Student: The target is an EGF-like domain-containing protein from Rotaria.

Target sequence: MSIVGSVVLSASLYASMYNQSCSACQENRYQTCSSTTNACQCPGNSYWNGSMCQLKLFQNAACRQIDACRSDLNLSCIINSYGEFTQCLIVEMMF

Starting binder: NLLNMLKKLRKMAEKLIRMLKKEAKESSGEDKRFYERIAGIAEAVLRKIEQDIAEAASVSSSNKEAIEELRENHAEARREVRQLYMAFIKKKNQ

Predicted starting complex, target first:
């Protein structure tokens, strides 16, 4: 098991370690070269948590980023009345 | 077309950010912190939209996979902007 050192997390969802040219992909952070965008991105159904690609979360999981939930399953990371992320919940899409 | 949809979403996000910053400036205490938090999240979403616009402007029409990925990105960002807008409106109505 690798020991993950302390990483000062950027507030940006697209920090400097993400979306770099494919020559700079960091496999130890689960980035892959997307032949579609020609950039280092997270694999399908994962998101960049500021330091690594992480699998998107299912319903009722605690979440800390707006893009942390399986949006393909209509889940959103709900924000409470204090402006804090809570958990992934189904959000009805208004048409 | 996709580029136009992304540009429209950018305008919506920019307007939302302006409204949030105005409310933050006119608020104090916990209300101010709420508006500042939501504005910060909206700014991150806006940067994602701006990146998608730049990519959409340069993508070849023959690159179907890139176009579909950009469509998915637009749909996700649209849901995110809408969620932030609803959180803003809910807060204002308290």
């Amino acid at each position: 098991m690798s020991i993950v050192g302390s990483v000062v997390l950027s507030a940006s969802l697209y920090a400097s370690m993400y979306n770099q040219s494919c020559s700079a992909c960091q496999e130890n952070r689960y980035q892959t070269c997307s032949s579609t965008t020609n950039a280092c991105q997270c694999p399908g159904n994962s998101y960049w948590n500021g330091s690594m690609c992480q699998l998107k979360l299912f319903q009722n999981a605690a979440c800390r980023q707006i893009d942390a939930c399986r949006s393909d399953l209509n889940l959103s990371c709900i924000i409470n009345s204090y402006g804090e992320f809570t958990q992934c919940l189904i959000v009805e899409m208004m048409f | 077309n996709l580029l136009n949809m992304l540009k429209k979403l950018r305008k919506m996000a920019e307007k939302l950010i302006r409204m949030l910053k105005k409310e933050a400036k006119e608020s104090s205490g916990e209300d101010k912190r709420f508006y500042e938090r939501i504005a910060g999240i909206a700014e991150a979403v806006l940067r994602k939209i701006e990146q998608d616009i730049a990519e959409a402007a340069s993508v070849s029409s023959s690159n179907k996979e890139a176009i579909e990925e950009l469509r998915e990105n637009h749909a996700e960002a649209r849901r995110e902007v809408r969620q932030l807008y609803m959180a803003f409106i809910k807060k204002k109505n308290q």

All structures and outcomes here are computer predictions, with nothing measured in a lab. What does the binder mutation E55I do?

Tutor: E55I ranks higher and becomes the baseline. On the binder's second helix, glutamate rests against target T37, while isoleucine reaches both T36 and T37. Its nonpolar branches probably suit the methyl groups of these threonines better than a charged group does.

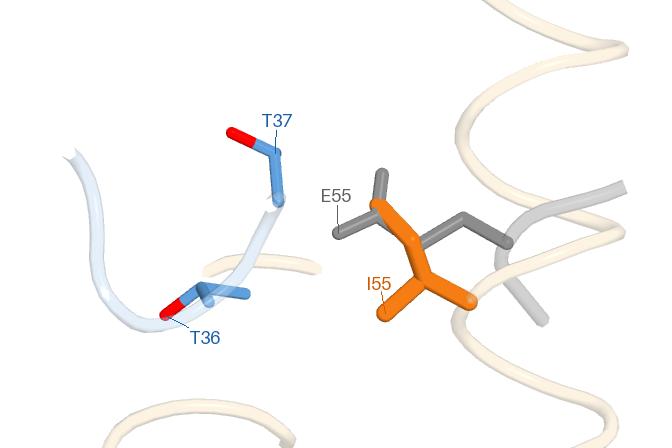
Binder E55I beside target T36 and T37, with the old side chain gray, the new one orange and target residues blue. In every panel, a dashed line is a polar contact in that particular model; the text follows the consensus of the predictions, so the two can differ.

Student: And R82Q, on the third helix?

Tutor: Computed binding goes up, so R82Q is kept. Arginine only grazes target M94. Glutamine lies against target M93, M94 and F95 and hydrogen-bonds to the M94 backbone. A shorter, neutral amide seems to fit this greasy tail while pairing with its polar main chain.

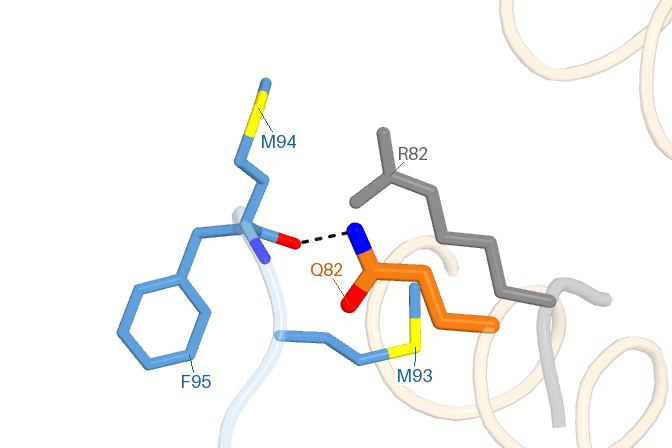
Binder R82Q with target M93, M94 and F95.

Student: What about Q82K at that same position?

Tutor: This design ranks lower, and glutamine stays. Lysine still touches target M94 but gives up M93, F95 and the backbone hydrogen bond. A salt bridge appearing between binder K48 and target D67 apparently does not compensate.

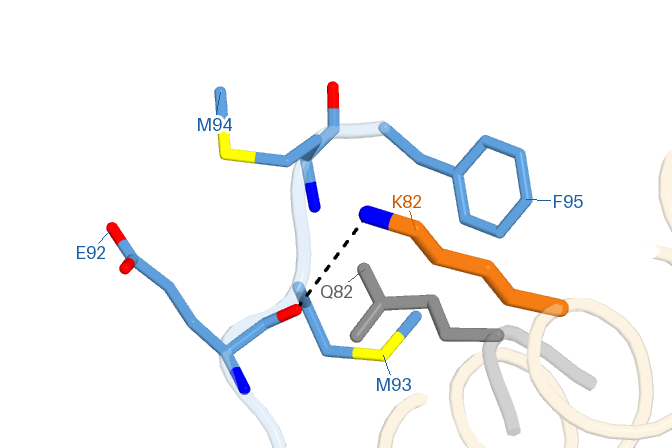
Binder Q82K with target E92 through F95.

Student: How does R79N fare?

Tutor: It ranks about level with the baseline and is not adopted. On the third helix, arginine contacts target S71 and hydrogen-bonds to N74, whereas asparagine touches target M93. Binder E69 and L70 also gain contacts with target S34 and T36 respectively, so gains may balance losses.

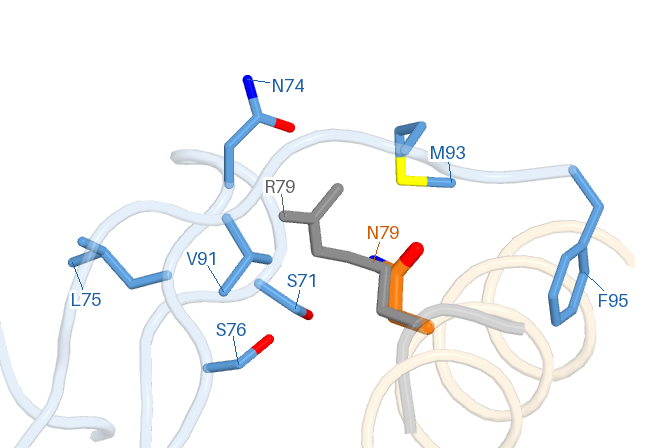
Binder R79N amid target residues including S71, N74 and M93.

Student: What happens with E69Q, E76Q and R78Q together?

Tutor: They are predicted to weaken binding and are dropped. Each removes a charge from the third helix. Binder position 69 loses its hydrogen bond to target T36, 76 trades a salt bridge with target K56 for a hydrogen bond to S71, and 78 leaves target F95, including a backbone hydrogen bond, for M93. Any of these could be responsible.

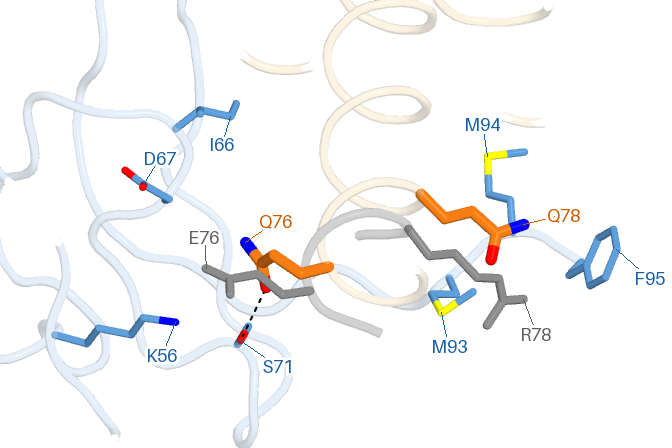
Binder E76Q and R78Q with target residues including K56, S71, M93 and F95.

Student: And Q94T, at the binder's C-terminus?

Tutor: Computed binding is essentially unchanged, so the baseline stands. Glutamine only brushes target S81 and threonine has no lasting contact, suggesting there is little to lose here.

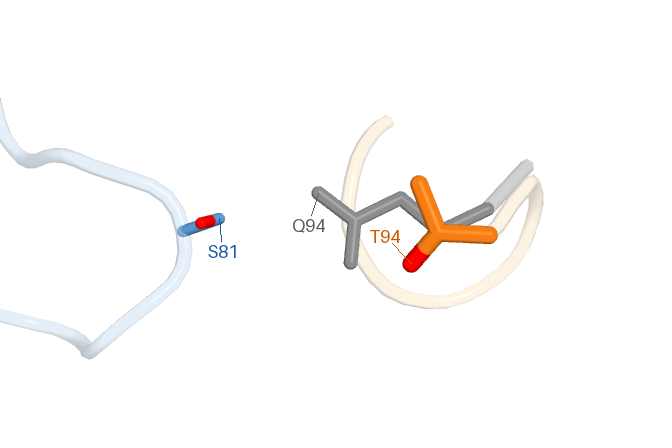
Binder Q94T near target S81.

Student: What does E72R do?

Tutor: It ranks higher and is carried forward. Neither side chain at this third-helix position holds a contact with the target, so the contacts do not explain the gain. Reversing the charge might improve longer-range electrostatics, but that is conjecture.

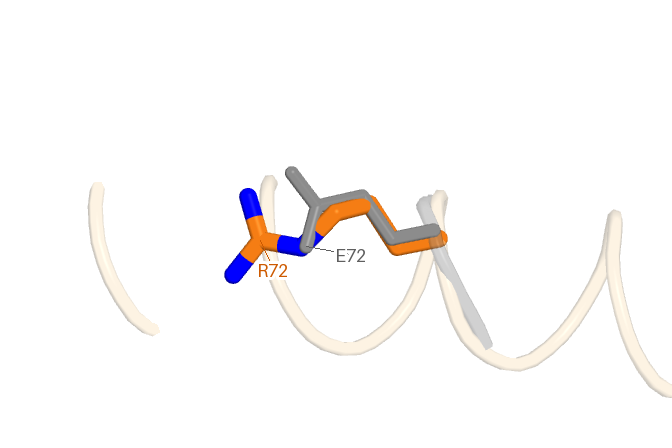
Binder E72R, with no target residue close enough to draw.

Student: And its neighbor, N73D?

Tutor: The ranking hardly moves, and asparagine stays. Neither residue engages the target, which may be why the added negative charge is tolerated.

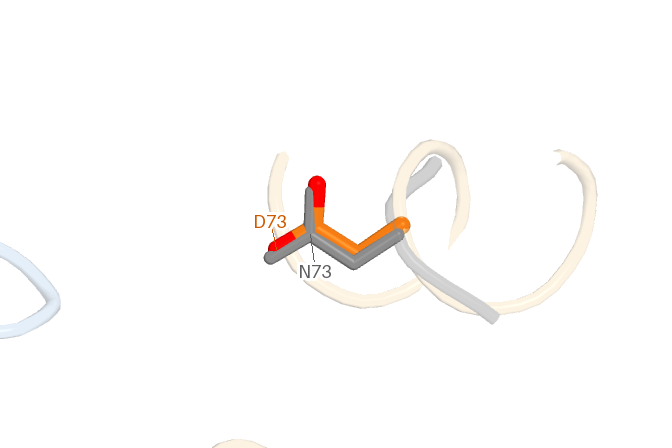
Binder N73D, with no target residue within drawing range.

Student: What does Q82K do on the present baseline?

Tutor: Computed binding goes down sharply, so glutamine remains. Here it hydrogen-bonds to the backbone of target E92 and M94. Lysine keeps the M94 bond and touches F95, but loses E92 and M93. Binder R78 and M12 also lose contacts with this tail. Both lysine designs suggest that a long, charged side chain fits it less well.

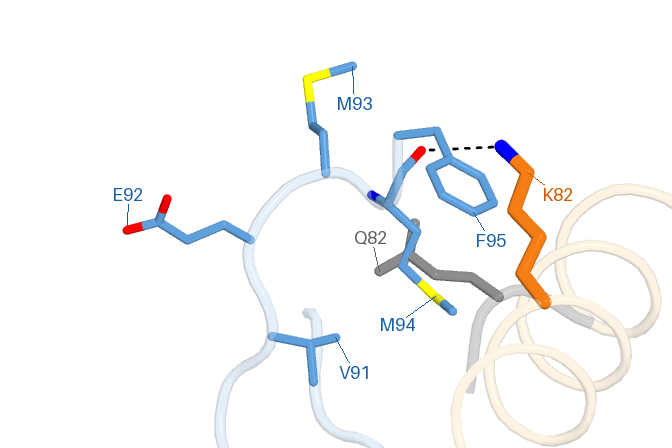
Binder Q82K with target V91 through F95.

Student: How about E76H, R78F and Q82N?

Tutor: That design ranks far lower and is discarded. Histidine hydrogen-bonds to target S71 in place of the K56 salt bridge. Phenylalanine loses arginine's hold on target M93 and F95. Asparagine, a carbon shorter than glutamine, touches target M94 without the backbone hydrogen bonds. Lost polar pairing plausibly matters, but no single mutation can be blamed.

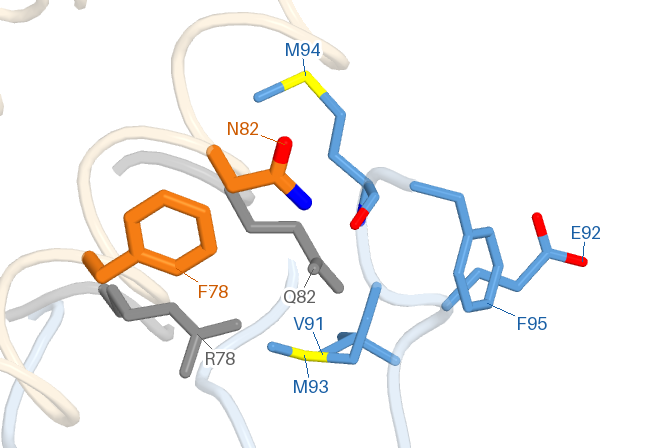
Binder Q82N and R78F with target V91 through F95.

Student: What about A56L, on the second helix?

Tutor: Predicted binding stays about the same, and alanine is retained. Unlike neighboring binder I55, neither alanine nor leucine settles against the target, so the extra nonpolar bulk seems to go unused.

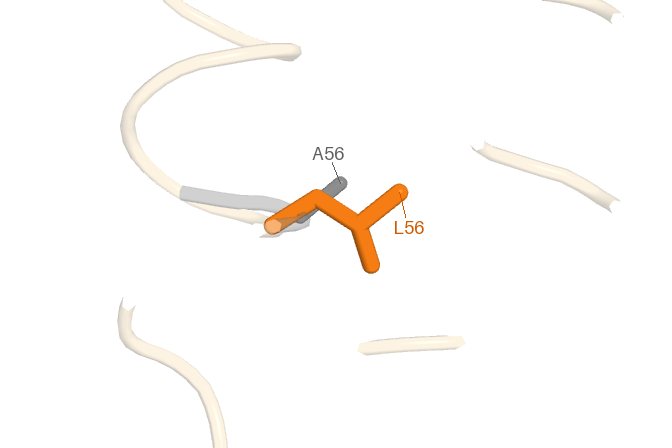
Binder A56L, with no target residue near enough to show.

Student: And S61A, E65I and K90A together?

Tutor: They are predicted to strengthen binding, and all join the baseline. Binder positions 61, in a loop, and 90, on the third helix, have no stable target contact before or after. Position 65 goes from skimming target S35 to skimming T36. Elsewhere, binder R79 gains hydrogen bonds to target S76 and the N74 backbone, while binder Q83 loses contacts with target C77 and I79. The benefit may be indirect, and its source is not isolated.

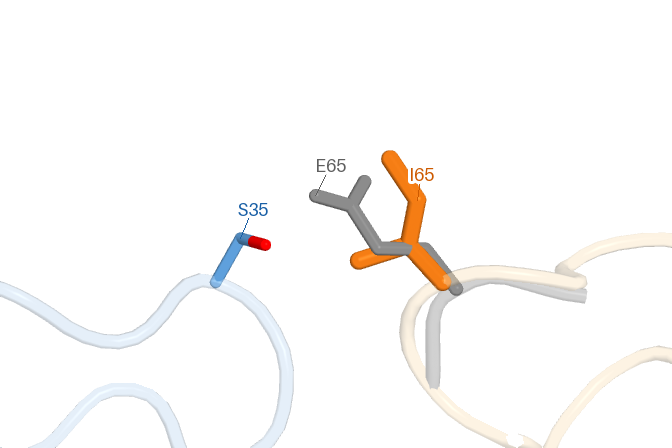
Binder E65I near target S35.

Student: What comes of F34Y, L70A and Q94S?

Tutor: Computed binding goes down, so none is kept. On the second helix, tyrosine covers target S81, Y82 and G83 just as phenylalanine does. Binder positions 70 and 94 lose faint contacts with target T36 and S81. Binder E69 also loses a hydrogen bond to target S34, and packing around target S76 thins. These losses may add up, but the cause is unclear.

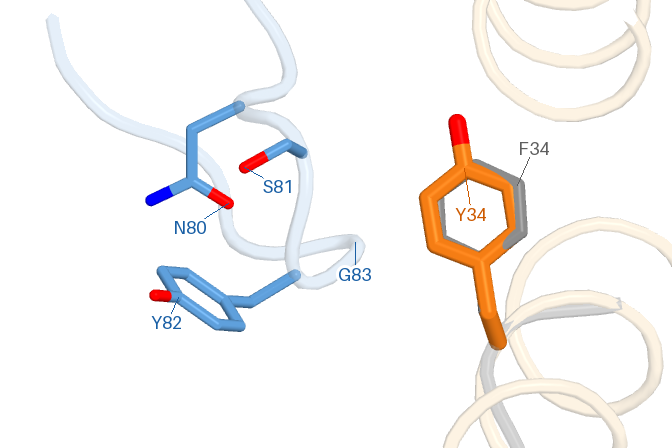
Binder F34Y with target N80 through G83.

Student: What does E76D do alone?

Tutor: It ranks about the same, so glutamate stays. Aspartate preserves the salt bridge with target K56 and adds a hydrogen bond to S71, without glutamate's close approach to the negative target D67. Charge may matter more than length here, although the designs that remove it also carry other mutations.

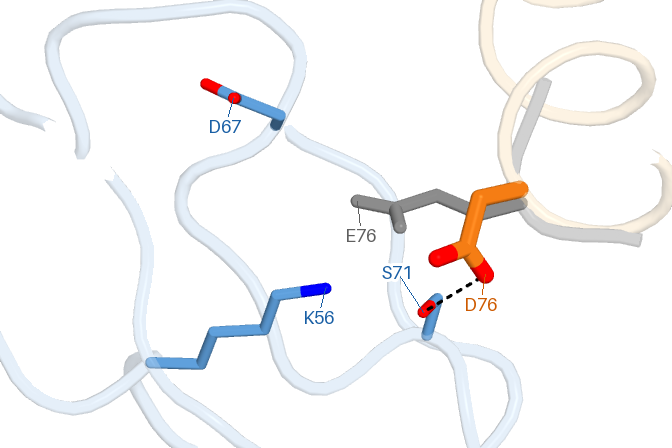
Binder E76D with target K56, D67 and S71.

Student: And M12Q, on the first helix?

Tutor: Computed binding holds steady, and the baseline is unchanged. Neither residue has a persistent target contact in this comparison. Binder K91 gains a hydrogen bond to the target S81 backbone and binder R79 stops packing against target S76, with no evident net effect.

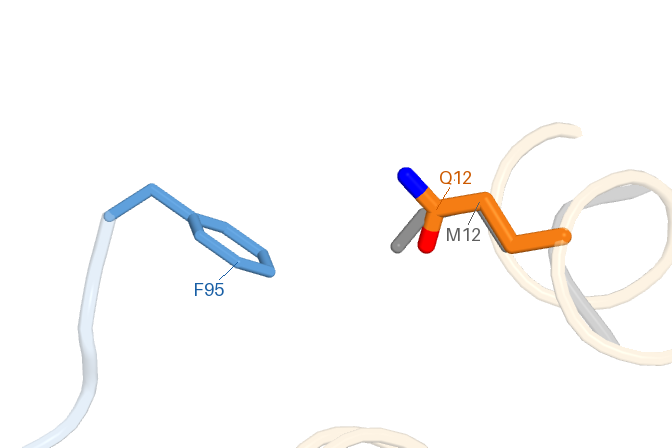
Binder M12Q near target F95.

Student: How does Q82E fare?

Tutor: It ranks lower and is set aside. Glutamate touches target M93 and F95 but loses the hydrogen bonds to the E92 and M94 backbone. It is about glutamine's size, yet cannot donate a hydrogen bond to a backbone carbonyl. Together with arginine and lysine, this points to a preference for the neutral amide.

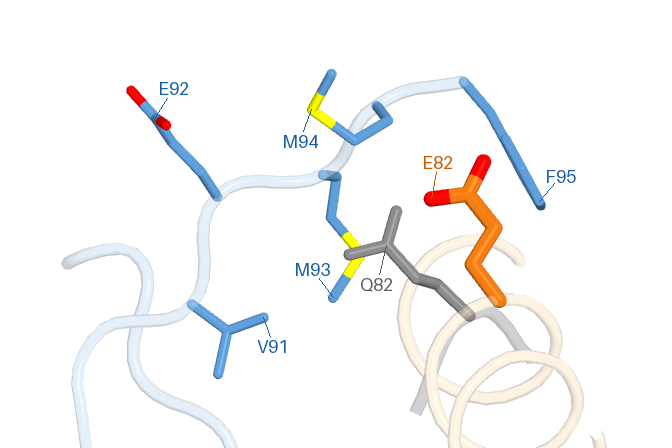
Binder Q82E with target V91 through F95.

Student: Which design is best overall?

Tutor: The one carrying E55I, S61A, E65I, E72R, R82Q and K90A. It ranks far higher than the start, and its interface is predicted with confidence.

Its sequence: NLLNMLKKLRKMAEKLIRMLKKEAKESSGEDKRFYERIAGIAEAVLRKIEQDIAIAASVSASNKIAIEELRRNHAEARREVQQLYMAFIAKKNQ

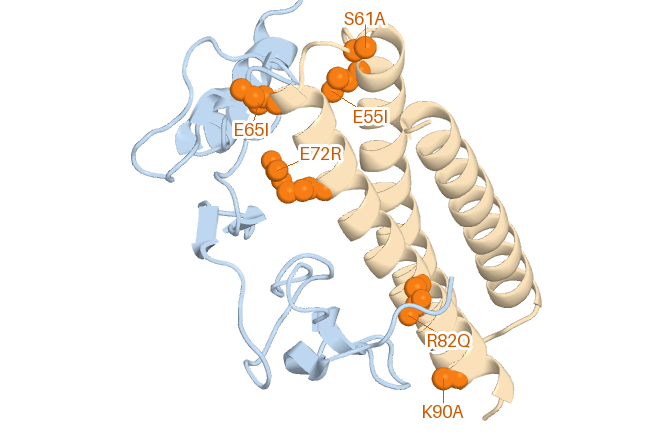
The whole final complex, with the target pale blue, the binder pale orange and side chains that differ from the start as orange spheres.

Student: So what does this target want from a binder?

Tutor: The predictions most clearly favor glutamine at binder position 82, bonding to the backbone of the target's tail, and nonpolar isoleucine at 55, against target T36 and T37. They also favor arginine over glutamate at 72, and A61, I65 and A90 as a group, for reasons the contacts leave open.

Either acidic residue at binder position 76 pairs with target K56. Hydrogen-bonding side chains at 69 and 78 look worth keeping, though that evidence comes from combined mutations, while 79 accepts asparagine despite arginine's extensive contacts. Binder F34, I38 and I41 supply nonpolar packing against target Y82, I79 and the I66 and F85 patch respectively, though none is varied alone.

The predictions disfavor arginine, lysine or glutamate at binder position 82, and replacing binder E76 and R78 together. They show no benefit from the single mutations at 12, 56, 73 and 94, where the binder has little contact with the target.